The starting design is a 64-residue minibinder that lays a strand and a helix against a thioesterase domain-containing protein from Alphaproteobacteria. All complexes described here are computer models, so the binding outcomes drawn from them are predicted, not measured.

Target sequence: MCRMTTDLPKPPPHPKQLGEADLLDGWIVGESHFYLLRVQYEDTDAGGIVYHSNYISFAERARSACLRCLDIRQEDALAALQGGDETAVMLVVRRVEVDFVMAAGLGTPLCVETRMLKLGGASMKLQQTITNFENGHILARLLVDIGCVAPNLDGGKRPRRMPSVLADRLRQALSD

Starting binder sequence: MEPKYVSLYFLVEKGDDIEEYKARFPASGMTDEQIERKAEQISKAMLKIFENDGKKLLGEYVVR

Structure prediction before any mutation:
């Protein structure tokens, strides 16, 4: 028997407004951030297998989600840079090393685990592991070197010491 | 009014070792139902992750 569960009429909720939004940006347990996604058509080749380069994109999404879990909003940082805020910085990937371990197909649920191996004054090193969420098989391992930079007058970017608020949040959440 | 956090603890067994894992999320402005739902979703995901890692979830609890 389907029971009407509400005492007052409501419009039907959009699916993303309920269960899916609870973990939209992933979550942090211990020193790891976890992020879930599902392989879509656009991620695969004609044979339905994930293009290798898309593991790098999945990892990037997870890093962005991790920052948001730490209340660090990339759009606010971008707006500060575009508004000429001299204290604004950006985090950029300087190097990615990837070990491609196993293929994944269309519809596979993925889990990206992100850990911080090292935090420097203007840099950090992350380890990211992408697994098949159904069975735990490792699909890819990544080592990611990230730099903290600010724009200079000629349009280039120069290293900039990470703001203490950002560094403190990273330490509290992802390391000891 | 202080910021509200919810902590979720997992007691986990791997071999002879017992480990405790902590999740903590901001809950300011969340109802009790929203807190319970988020904790449940995290627990469900972590149960799967622990099992995939060959770990046994022994118990869990929420601190509000």

On the binder's second strand, Lys22 makes a backbone hydrogen bond with target Gly30, while Tyr21 and Ala23 join the first strand's Phe10 around target Val29. Along the helix, Gln41, Ile42, Ala45, Met46 and Ile49 cover a hydrophobic patch formed by target Leu23, Trp27, Val29, Phe34 and Phe133. At one end, binder Arg37 forms a salt bridge with target Asp22; at the other, binder Lys48 and Asn52 meet the target loop from Phe133 to Gly136. Each round makes one change to the template, the best binder so far.

Round 1. What does leucine in place of Met46 do?

Result: Predicted binding is much weaker. Methionine reaches from the helix to target Trp27, Val29 and Phe34, but with leucine the binder has no reliable placement. Both are hydrophobic, so leucine's shorter, forked shape is the likely problem.

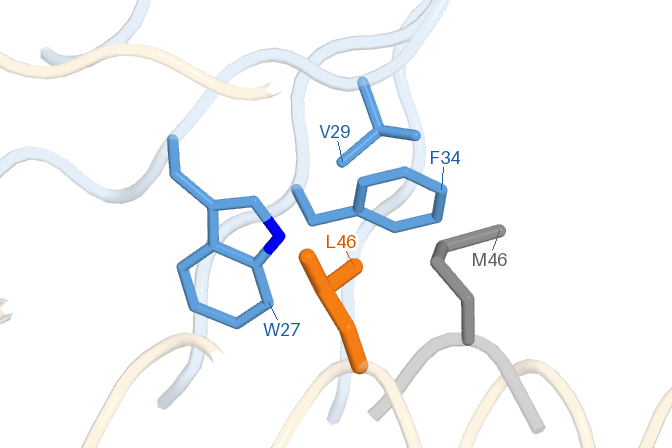
Leucine (orange) in place of binder Met46 (gray), with target Trp27, Val29 and Phe34 (blue). In every panel, a dashed line is a polar contact in that particular model; the text goes by what most predictions agree on, which may be fewer bonds.

Round 2. How does valine in place of Ala23 fare?

Result: It is expected to hurt badly. The alanine rests against target Val29, and with valine no convincing complex forms. Two extra methyl groups may crowd the spot where the binder and target strands meet.

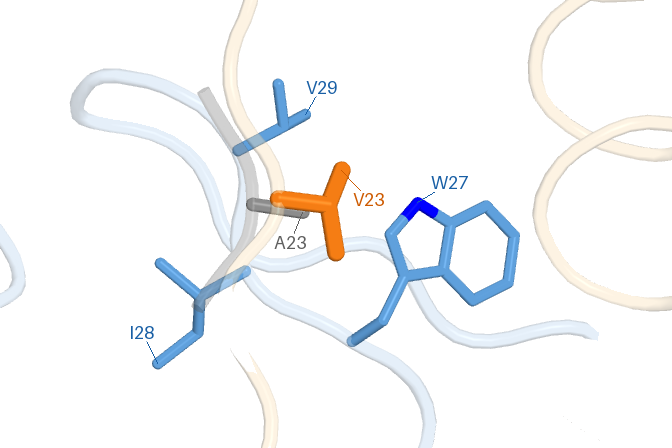
Valine in place of binder Ala23, with target Trp27, Ile28 and Val29.

Round 3. What happens with phenylalanine in place of Met46?

Result: This is a far poorer predicted binder, and its position on the target becomes uncertain. A rigid ring probably cannot follow methionine's path among target Trp27, Val29 and Phe34, however aromatic the surroundings.

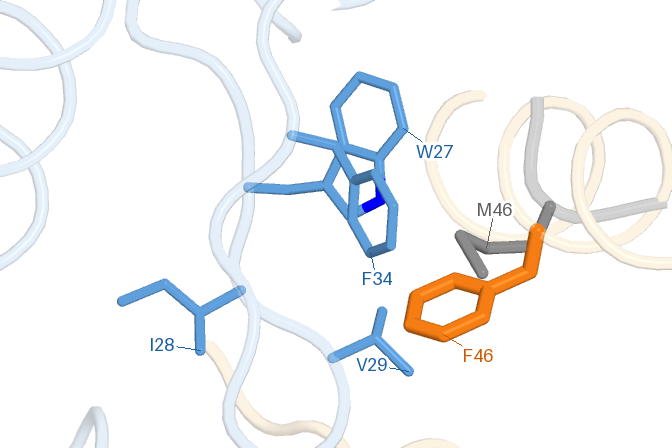
Phenylalanine in place of binder Met46, laid onto the template's pose, with target Trp27, Ile28, Val29 and Phe34.

Round 4. What about glutamine in place of Lys22?

Result: Predicted binding is about the same, and the template stays. The bond to target Gly30 uses backbone atoms, which glutamine supplies equally well. Binder Arg24 gains a backbone bond with target Ile28 and binder Pro26 meets target Cys69, while binder Met46 leaves target Phe34.

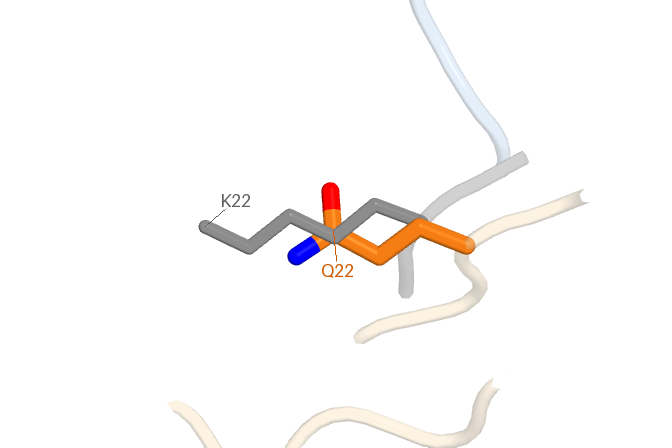
Glutamine in place of binder Lys22, with no target residue near enough to draw.

Round 5. What is the effect of valine in place of Ala45?

Result: It is predicted to impair binding. Valine keeps this helix position's contact with target Trp27 and adds target Phe133, but binder Arg37 no longer lies snugly against target Asp22. The added bulk may disturb how the helix sits.

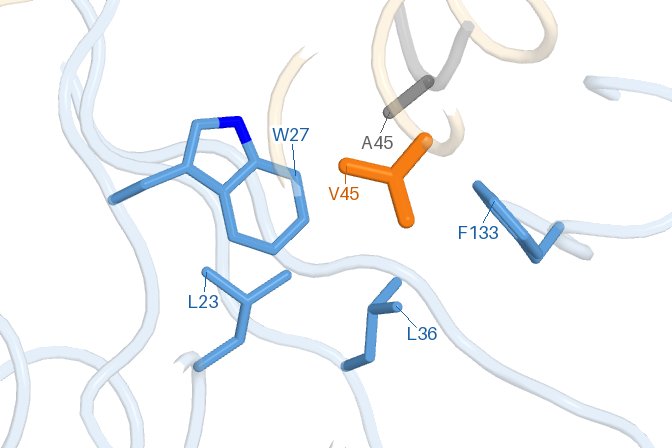
Valine in place of binder Ala45, with target Leu23, Trp27, Leu36 and Phe133.

Round 6. How does serine in place of Asn52 compare?

Result: Predicted binding is weaker. Asparagine hydrogen-bonds to the backbone of target Phe133 and lies against target Asn135 and Gly136. Serine, apparently too short, loses the bond and only grazes that pair. The binder shifts, and its Lys48 lets go of target Glu134.

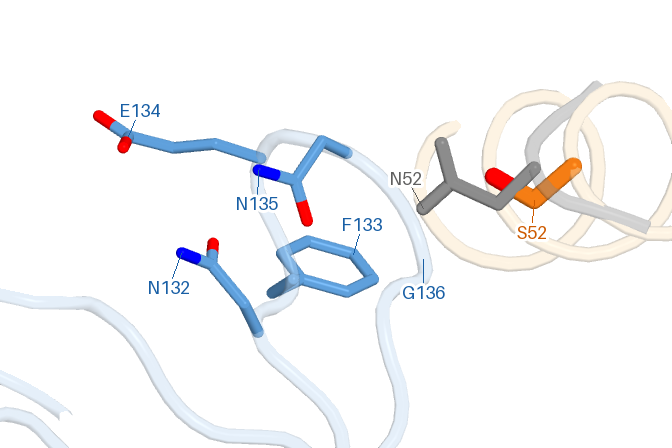
Serine in place of binder Asn52, with target Asn132 through Gly136.

Round 7. What follows from tryptophan in place of Lys48?

Result: The change is expected to hurt severely, leaving no dependable binding arrangement. Lysine lies along target Phe133 and Glu134 and hydrogen-bonds to the latter's backbone. A broad, stiff indole presumably cannot reproduce that flexible stem and polar tip.

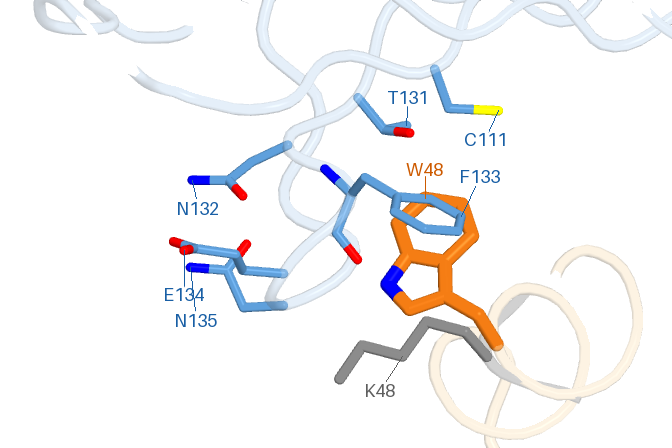
Tryptophan in place of binder Lys48, laid onto the template's pose, with target Cys111 and Thr131 through Asn135.

Round 8. What does glutamate in place of Lys22 do?

Result: Predicted binding is essentially unchanged, so lysine stays. The backbone bond to target Gly30 survives the charge reversal. The binder shifts, bringing its first three residues to target Arg169, Gln172 and Asp71 and taking its Met46 off target Phe34, with no net benefit.

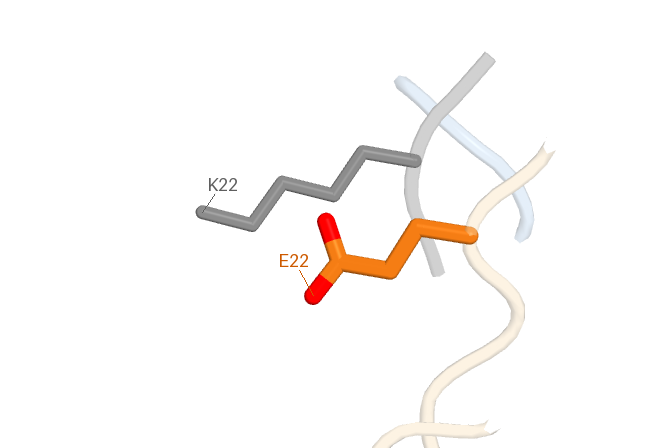
Glutamate in place of binder Lys22, with no target residue within drawing range.

Round 9. How does methionine in place of Arg24 fare?

Result: It is expected to make little difference. Either side chain only brushes target Ile28, which suggests that the charge at this strand position matters little. Binder Arg37 picks up a contact with target Leu18, but the change is not kept.

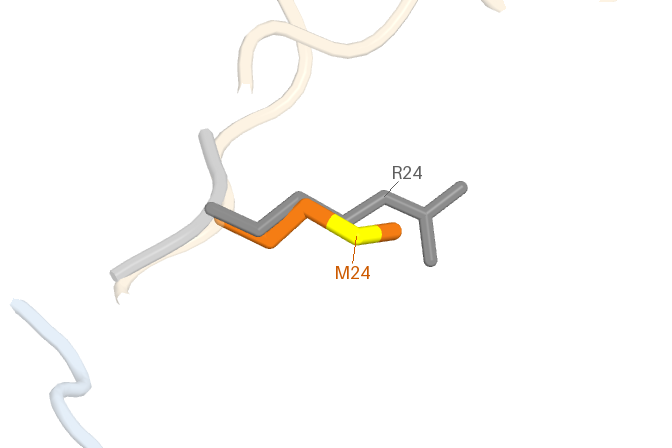
Methionine in place of binder Arg24, with no target residue close enough to show.

Round 10. What happens with threonine in place of Ala23?

Result: This is a poorer predicted binder. Threonine still touches target Val29 and adds a hydrogen bond to the backbone of target Ile28, but the binder moves and its Arg37 loses close packing with target Asp22. As with valine, branching seems to crowd this site, though the new bond may soften the cost.

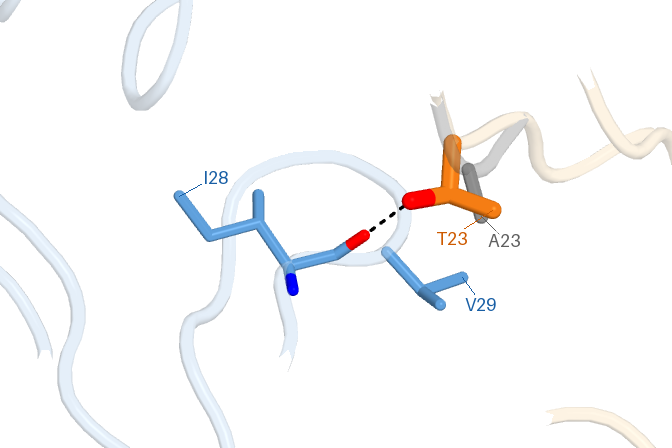
Threonine in place of binder Ala23, the old binder laid onto the new pose, with target Ile28 and Val29.

Round 11. What about leucine in place of Asn52?

Result: It is predicted to impair binding. Leucine still covers target Asn135 and Gly136, but its side chain cannot hydrogen-bond to target Phe133. The binder shifts, and its Lys48 switches from the backbone of target Glu134 to that of Phe133. Together with serine, this suggests the position needs both reach and polarity.

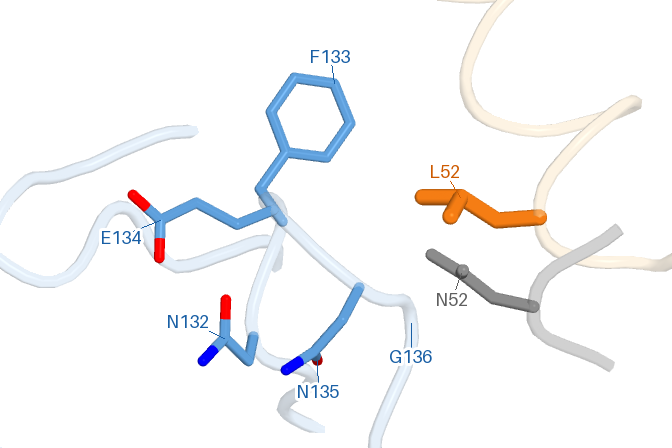
Leucine in place of binder Asn52, with target Asn132 through Gly136.

Round 12. What is the effect of arginine in place of Asp53?

Result: Predicted binding is stronger, and this design becomes the template. Aspartate has no steady partner on the target, whereas arginine reaches from the helix to form a salt bridge with target Glu113 as the binder resettles. Offering a long, positive side chain to that acidic residue plausibly explains the gain.

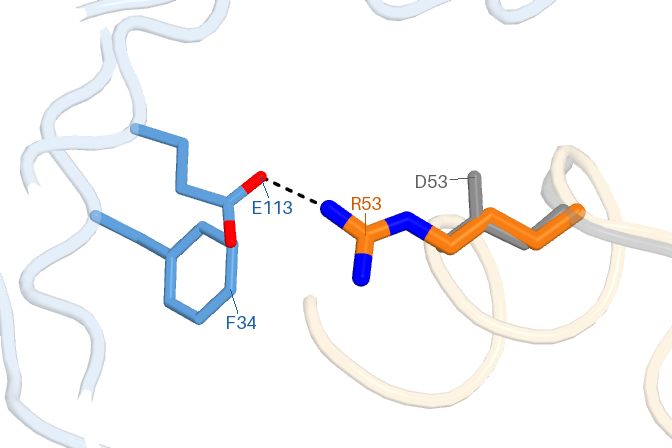
Arginine in place of binder Asp53, with target Phe34 and Glu113.

Round 13. How does glutamine in place of Met46 compare?

Result: Predicted binding is about level with the new template, which keeps methionine. Glutamine stays against target Val29, trades packing on target Trp27 for a hydrogen bond, and loses target Phe34. It resembles methionine in length and flexibility, so shape may count for more here than hydrophobicity alone.

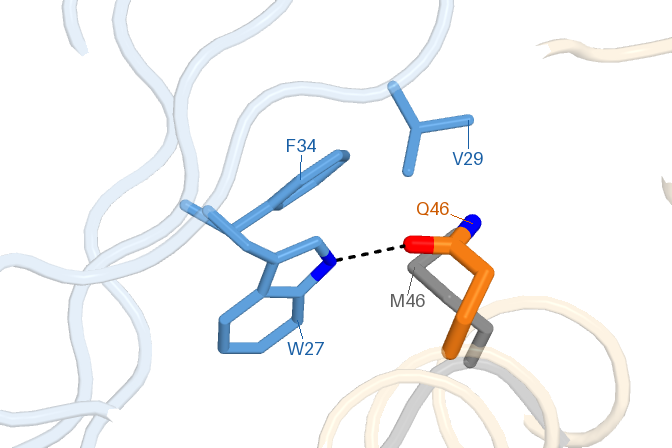
Glutamine in place of binder Met46, with target Trp27, Val29 and Phe34.

Round 14. What follows from isoleucine in place of Lys22?

Result: It is expected neither to help nor to hurt, and is not carried forward. The binder shifts but retains the backbone bond with target Gly30, again suggesting that this side chain contributes little.

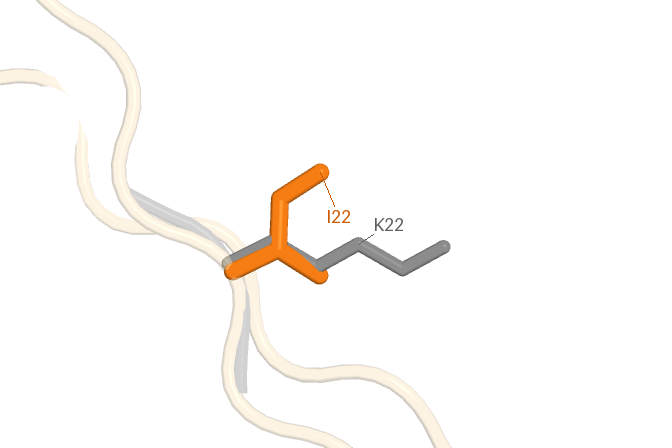
Isoleucine in place of binder Lys22, with no target residue near enough to appear.

Round 15. What does tyrosine in place of Met46 do?

Result: Predicted binding is far weaker. Methionine's fit against target Trp27, Val29 and Phe34 gives way to a complex that cannot be modelled with confidence. As with phenylalanine, the ring is probably too bulky and rigid.

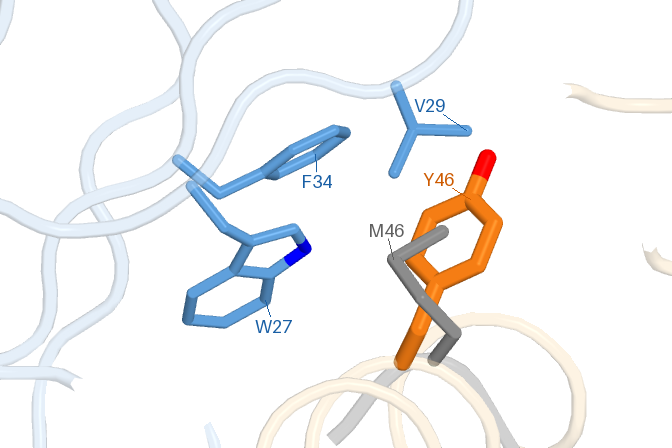
Tyrosine in place of binder Met46, with target Trp27, Val29 and Phe34.

Round 16. How does valine in place of Lys38 fare?

Result: It gives a better predicted binder and is kept. Lysine only skims target Asp22, whereas valine settles against it. The binder shifts: its Pro3 meets target Asp71, and its Tyr5 and Arg24 hydrogen-bond to the backbones of target Cys69 and Ile28, respectively. Meanwhile, binder Ala23 and Met46 part from target Val29 and Phe34, respectively. Valine offers aspartate no polar attraction, so the benefit may come from this reseating.

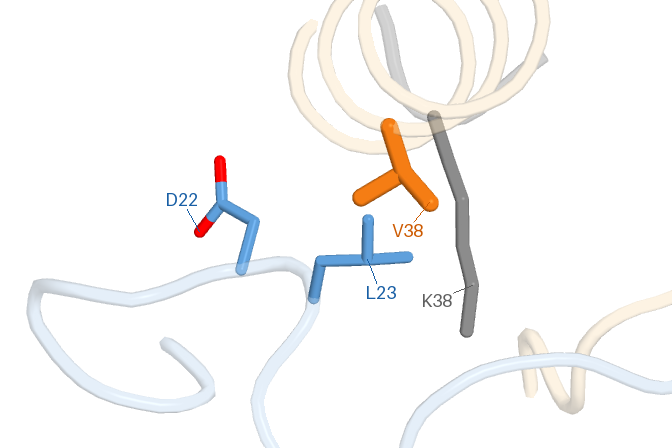
Valine in place of binder Lys38, with target Asp22 and Leu23.

The best design overall carries arginine in place of Asp53 and valine in place of Lys38. It is a far better predicted binder than the starting design, with a confidently modelled interface.

Final binder sequence: MEPKYVSLYFLVEKGDDIEEYKARFPASGMTDEQIERVAEQISKAMLKIFENRGKKLLGEYVVR

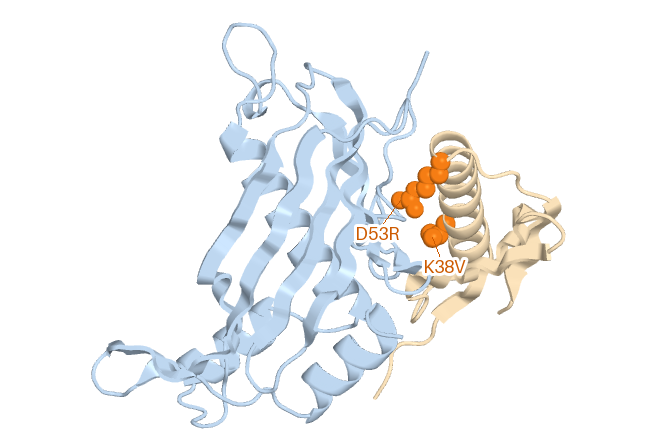
The final complex, with the target pale blue, the binder pale orange and the changed side chains, Val38 and Arg53, as orange spheres.

The predictions favor a binder whose strand pairs with target Gly30 and Ile28 through the backbone at positions 22 and 24, where the side chains tried make little difference. They also favor a helix that covers the hydrophobic patch around target Trp27 using binder Ile42, Ala45, Met46 and Ile49. Binder position 46 suits a slender, flexible methionine or glutamine, and positions 23 and 45 do best with alanine among the residues tried.

Around that patch, the models favor binder Lys48 and Asn52 bonding to the target loop's backbone, Arg37 and Arg53 pairing with target Asp22 and Glu113, and a compact valine at binder position 38. They argue against leucine or aromatic rings at binder position 46, branched side chains at 23 and 45, tryptophan at 48, and replacements at 52 that give up its hydrogen bond.